The target is a bacterial DUF2442 domain-containing protein.

Target sequence: MMHDIINAKYIDDYRIHLFFENSVNGILDFKEYINKKGLFSKFKDIDFFKNFYINKDIGTICWADNLDIAPETLYYKLTNENLPEWIEV

Starting binder: GIDPNSNVVELESGVLVVVSRAEVQSLFDTEEEAIEFLKKLIEKVESVADKLPKVGDELIVDVEFKGKTYRGALFRKPNHIEVGFLFEVPQ

Structure prediction before any mutation:
Amino acid sequence: MMHDIINAKYIDDYRIHLFFENSVNGILDFKEYINKKGLFSKFKDIDFFKNFYINKDIGTICWADNLDIAPETLYYKLTNENLPEWIEV
Amino acid sequence: GIDPNSNVVELESGVLVVVSRAEVQSLFDTEEEAIEFLKKLIEKVESVADKLPKVGDELIVDVEFKGKTYRGALFRKPNHIEVGFLFEVPQ
């Protein structure tokens, strides 16, 4: 099942309301990202974090400096779905 | 080759792969290591891309890099393969 993001609305703090192509939508808290290494540390600047857009070519939420997050990762975090464990390389 | 400043990489087969540079960078202490890992990840995706022929196909892959194992999930989209859930496997 494909889970492209088609819209997003800032709520408050580090919460964003995500809208997926399959009509699933909900508020995800991105606070866990602010302590990650590399580009995600830019989220500590709340104005940087609030200034996002949707890149329709890849179906996900994007920020400045080509910072984005895989839409499938966000979908599973929003729905609390786990990656299917039976899939192996 | 690979443009390390882009989240989109074209495989030799012509298939597009989308992977977040921010997610890759979060796994490593330096951008140089992240770029080296990205190249290995793309090689892995190229080697298994034919296992994802249909939209909605999913595959877990492991990438060995500098003595550690990293795991990710591949998701077949209409116009690309999406890489997500990248993490270092504990061990």

Every structure and binding outcome described here is a computational prediction, not a measurement.

## Mutant 1

What does Phe28Val, in a binder loop, do?

Prediction: Computed binding stays about level. Phe28 only grazes target Lys37, while Val28 makes a backbone hydrogen bond to it, so the aromatic ring seems dispensable. The starting design remains the incumbent, the best design so far.

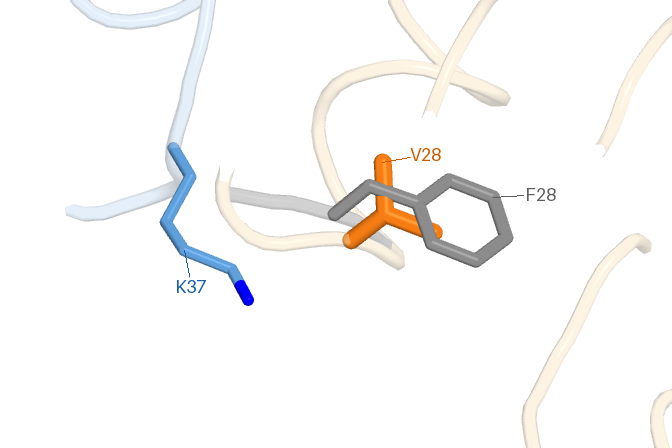
Phe28Val beside target Lys37, with the old side chain gray, the new one orange and the target blue. Only one of the repeated predictions is pictured each time, with dashes for its possible hydrogen bonds; the text counts only contacts that most of the models share.

## Mutant 2

How does Gln25Tyr, in the binder's first helix, fare?

Prediction: It roughly ties the incumbent in silico and is not kept. Tyrosine still lies against target Leu39 but gives up glutamine's hydrogen bond to that residue's backbone. A new contact between binder Arg21 and the same leucine may compensate.

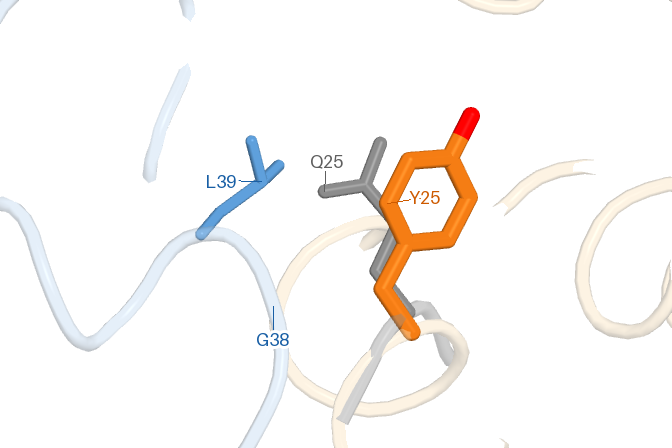
Gln25Tyr with target Gly38 and Leu39.

## Mutant 3

What follows from Asn7Tyr, in a loop near the binder's N-terminus?

Prediction: Computed binding goes down sharply. Asn7 hydrogen-bonds to target Asp68 and the backbone of target Asn66, whereas tyrosine finds no lasting partner. Binder Asn5, Val18 and Ser20 also lose contacts, and although Gly1 and Asp3 gain some, Asp3 ends up near the like-charged target Asp68. The ring is probably too bulky for this polar site, and Asn7 stays.

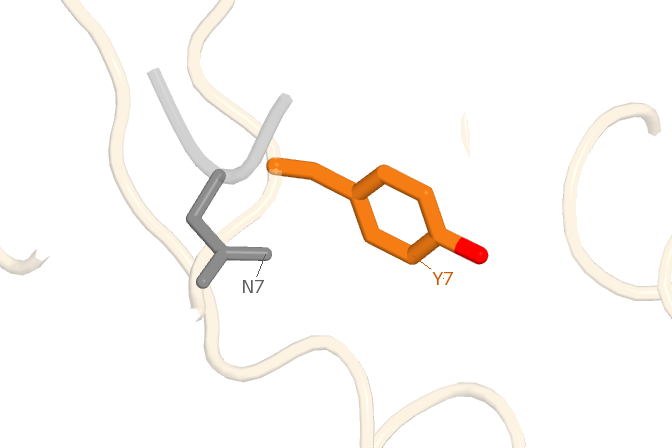
Asn7Tyr, with the old binder overlaid on the new pose and no target residue near enough to draw.

## Mutant 4

Does Gln25Phe, back in the first helix, change anything?

Prediction: Computed binding hardly moves, so the incumbent stands. Phenylalanine only brushes target Gly38 and Leu39, and glutamine's hydrogen bond is gone. Binder Arg21 may offset this by reaching target Leu39 and the backbone of target Asp65.

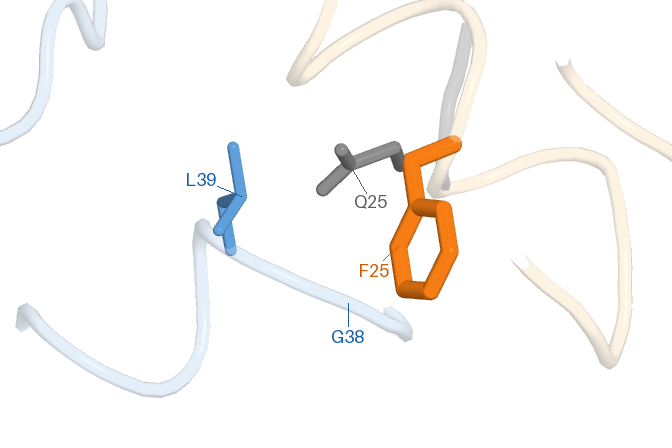
Gln25Phe with target Gly38 and Leu39.

## Mutant 5

What is the effect of Phe85Gln, in the loop after the binder's fifth strand?

Prediction: This mutant outperforms the incumbent in silico. Phe85 rests against target Glu72, Thr73, Tyr76 and Leu83. Glutamine gives up that packing but keeps the backbone hydrogen bond to Thr73, and binder Glu23 now touches and hydrogen-bonds to the same threonine. Removing the ring may let polar groups settle around it. Phe85Gln is carried forward.

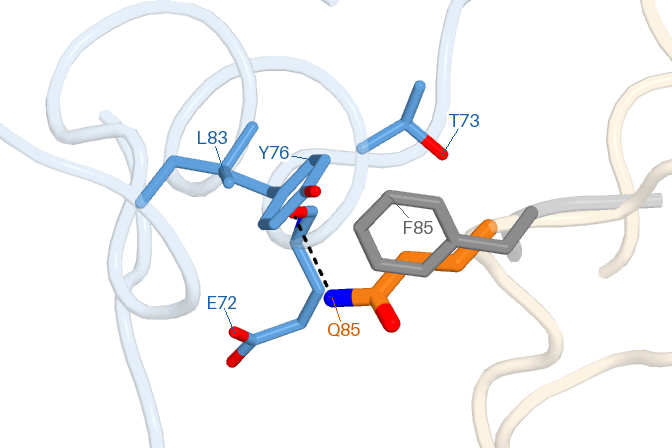
Phe85Gln among target Glu72, Thr73, Tyr76 and Leu83.

## Mutant 6

With Gln85 in place, how does the binder respond to Gln25Tyr?

Prediction: The result is again a near tie in silico, and Gln25 stays. Tyrosine keeps contact with target Leu39 without the hydrogen bond. Changes elsewhere seem to cancel: binder Arg21, for example, bonds to the target backbone at Asp65 and Asn66, while binder Val55 leaves target Met2.

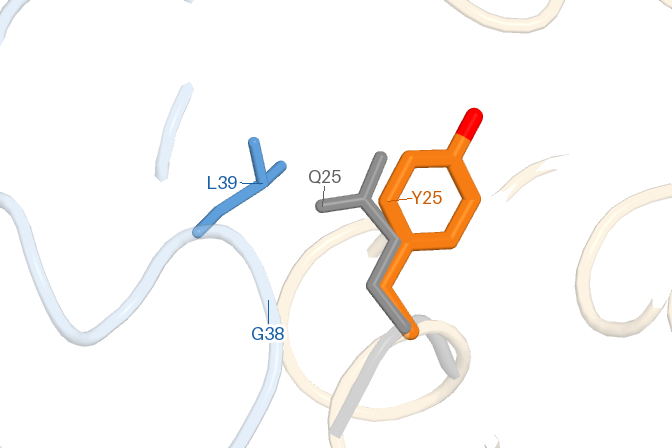
Gln25Tyr in the Gln85 binder, with target Gly38 and Leu39.

## Mutant 7

What happens with Arg76Leu/Lys77Val, in the binder's fourth strand?

Prediction: The pair underperforms badly in silico and is dropped. Arg76 has only a glancing contact with target Met2, which leucine lacks. Val77 still meets Met2 but cannot replace lysine's salt bridges to target Asp4 and Glu72. Losing the positive charge at this acidic patch is the likely cause, though neither substitution is tested alone.

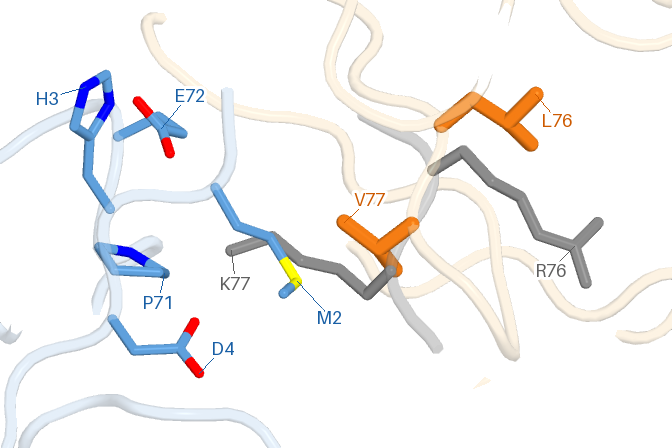
Arg76Leu/Lys77Val near target Met2, Asp4 and Glu72.

## Mutant 8

How does Val55Trp, in a binder loop, compare?

Prediction: Computed binding is essentially unchanged, and Val55 stays. Valine sits against target Met2, which the much larger tryptophan merely skims. Binder Pro78 loses its contact with that methionine, while Gln85 gains one with target Tyr76.

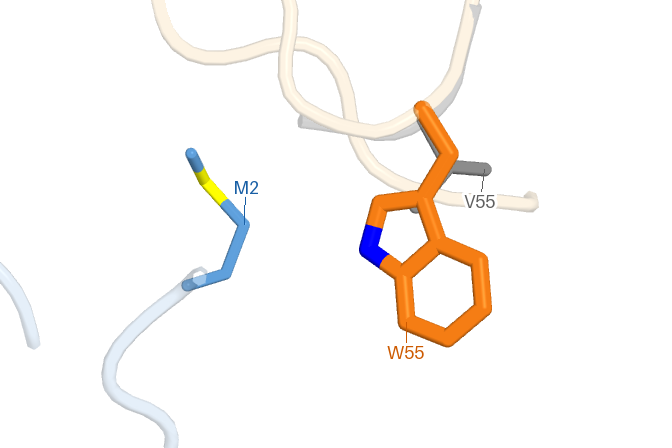
Val55Trp beside target Met2.

## Mutant 9

What does Glu23Asn do in the binder's first helix?

Prediction: Computed binding goes down. Glu23 lies against target Phe40, Ile69 and Thr73, and hydrogen-bonds to the target at Thr73 and the Ala70 backbone. Asparagine keeps only a faint touch on Phe40. Though also polar, it is one carbon shorter and probably cannot span the site, so Glu23 is retained.

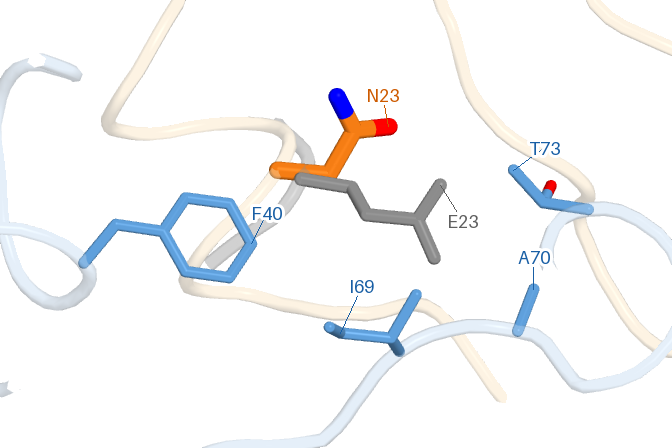
Glu23Asn with target Phe40, Ile69, Ala70 and Thr73.

## Mutant 10

What comes of Glu58Ile/Pro78Asn, in the binder's third strand and a loop, respectively?

Prediction: Computed binding goes up, and both substitutions join the incumbent. Binder Glu58 scarcely reaches target Met1, whereas isoleucine settles against target Pro84, a fitting nonpolar partner. Asn78 gives up proline's contact with target Met2. Target Glu88 also gains a salt bridge with binder Lys51, packing with Leu59 and a backbone hydrogen bond with Ile60. A better hold on the target's C-terminal tail may explain the gain, but neither substitution can be credited alone.

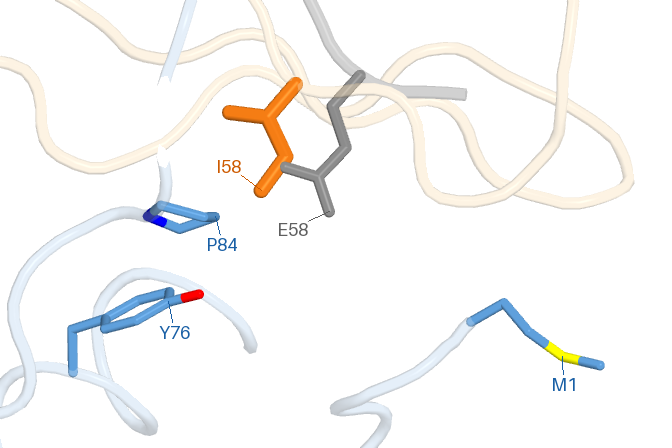
Glu58Ile with target Met1, Tyr76 and Pro84.

## Mutant 11

How does the binder's first helix take Ala22Tyr?

Prediction: The mutant underperforms by a wide margin in silico and is discarded. Ala22 tucks its methyl group among target Leu39, Phe40 and Leu67. With tyrosine the binder cannot be placed reliably, so the new contacts are unknown, but the ring plausibly overfills this hydrophobic pocket.

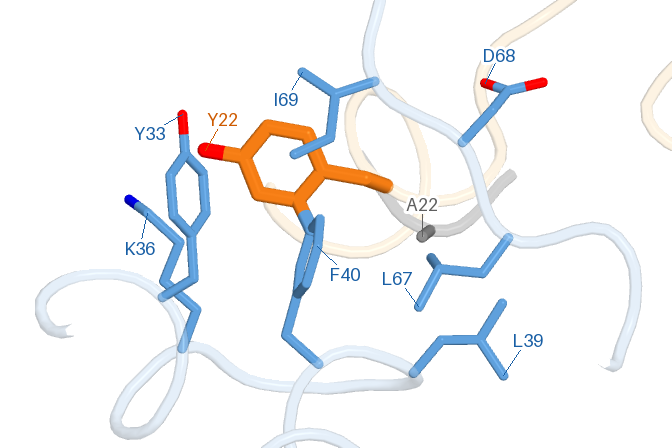
Ala22Tyr amid target residues including Leu39, Phe40 and Leu67.

## Mutant 12

What results from Glu82Trp, in the binder's fifth strand?

Prediction: Computed binding falls steeply, so Glu82 stays. Despite lying near the acidic target Asp4 and Glu72, the glutamate fits against target Ala70, Pro71 and Glu72 and hydrogen-bonds to the Glu72 backbone. Tryptophan adds contacts with target Met2, Ile58 and Thr60, but that hydrogen bond disappears, as does binder Lys77's salt bridge to Glu72. Extra packing apparently cannot repay these polar losses.

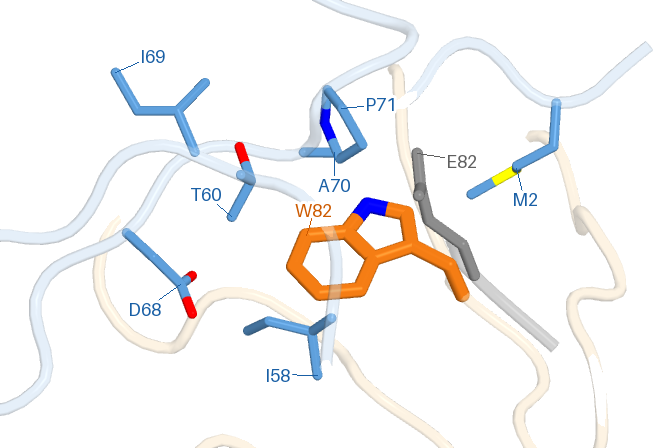
Glu82Trp with target residues including Met2, Ile58, Thr60, Ala70 and Pro71.

## Mutant 13

And what about Glu82Pro at the same position?

Prediction: It greatly underperforms the incumbent in silico and is set aside. Proline makes only slight contact with target Glu72 and no hydrogen bond, and binder Lys77 no longer rests on that residue. Both replacements thus suggest that the hold on Glu72 matters, and proline may also distort the strand.

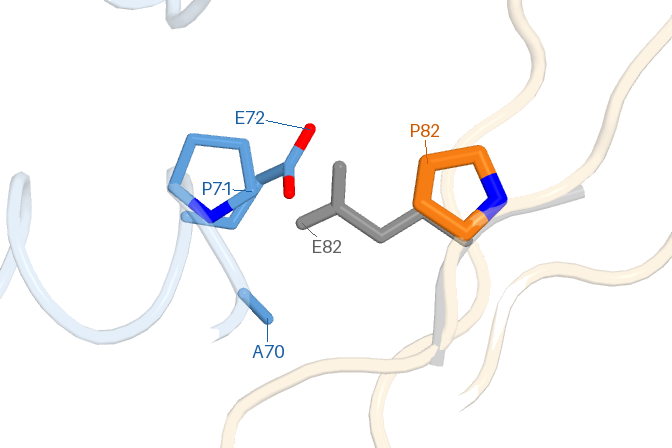
Glu82Pro with target Ala70, Pro71 and Glu72.

## Mutant 14

How does Gly84Ala, further along the binder's fifth strand, fare?

Prediction: It outperforms the incumbent in silico and takes its place. Glycine hardly meets target Ala70 and Thr73, while alanine nestles against target Glu72 and Thr73. Binder Gln85 gains a hydrogen bond to the Glu72 backbone, and Asn7 gains packing against target Asp68. The methyl group probably fills a small gap and may steady the strand.

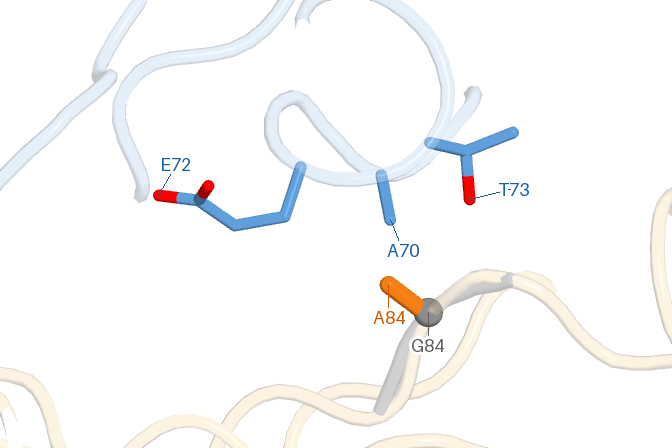
Gly84Ala with target Ala70, Glu72 and Thr73.

## Mutant 15

What does Gln85Pro do in the adjoining binder loop?

Prediction: Computed binding goes far down, and Gln85 stays. Glutamine hydrogen-bonds to the backbone of target Glu72, makes a backbone hydrogen bond to target Thr73 and leans on target Tyr76. Proline trades all this for contact with target Trp86, and binder Glu23 loses its bond to Thr73. Proline's missing amide hydrogen may be responsible, since both phenylalanine and glutamine support the backbone bond.

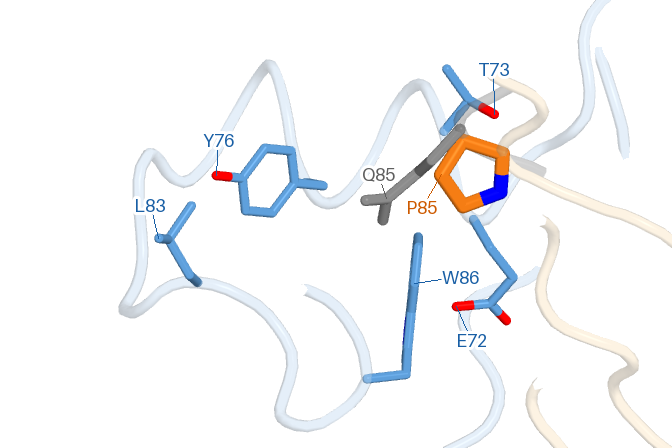
Gln85Pro with target Glu72, Thr73, Tyr76, Leu83 and Trp86.

## Mutant 16

What is the effect of Asp29Glu/Lys77Arg, in a binder loop and the fourth strand?

Prediction: The pair underperforms severely in silico and is not kept. Glu29 preserves the salt bridge to target Lys37, and Arg77 those to target Asp4 and Glu72, although its packing shifts from target Met1 and Glu72 to Met2. Target Asp68 loses packing with binder Asn7 and a hydrogen bond from Ser20. These changes do not clearly explain so large a drop, and neither substitution can be singled out.

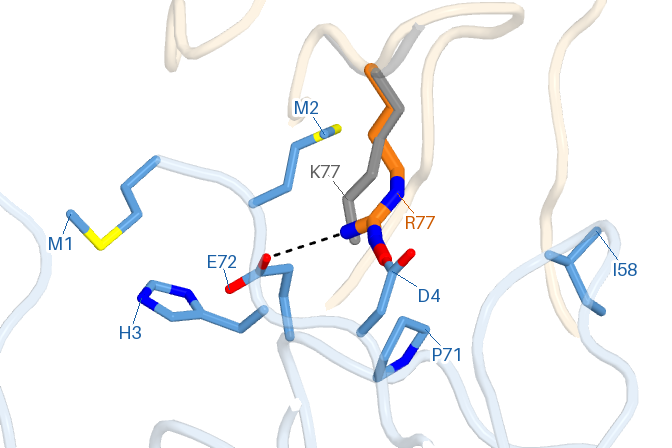
Lys77Arg with target residues including Met1, Met2, Asp4 and Glu72.

## What the target wants

The best design is mutant 14, which carries Glu58Ile/Pro78Asn/Gly84Ala/Phe85Gln and far outperforms the starting binder in silico.

Final binder: GIDPNSNVVELESGVLVVVSRAEVQSLFDTEEEAIEFLKKLIEKVESVADKLPKVGDILIVDVEFKGKTYRGALFRKNNHIEVAQLFEVPQ

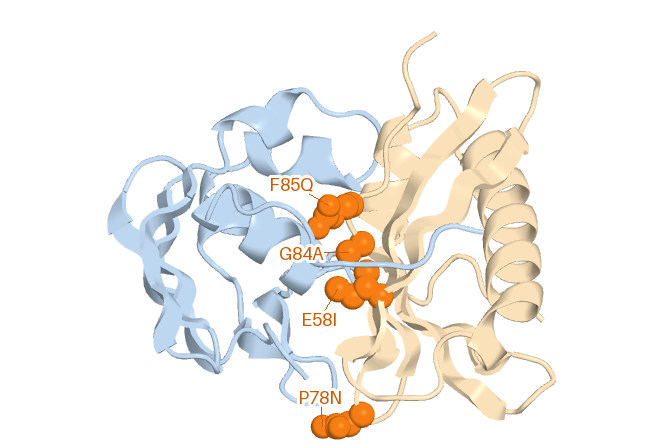
The final complex, with the target pale blue, the binder pale orange and the side chains that differ from the start as orange spheres.

In the binder's first helix, the predictions favor a small Ala22 against target Leu39, Phe40 and Leu67, and a long, polar Glu23 reaching target Ala70 and Thr73. They also favor a compact hydrogen-bonding residue, Asn7, beside target Asn66 and Asp68.

Around target Glu72 and Thr73, the preferred binder residues are Lys77 for salt bridges, Glu82 and Gln85 for hydrogen bonds, and Ala84 for close packing. A nonpolar residue at binder position 58, facing the target's tail, also looks useful, though it is tested only alongside Pro78Asn.

Aromatic rings at binder positions 25 and 55 bring no computed gain, and the one at 28 appears optional. The predictions argue against bulky rings at 7, 22 and 82, proline at 82 or 85, and a shorter side chain at 23. Replacing Lys77 also looks risky: computed binding drops sharply in both double mutants that do so, even the one that conserves charge.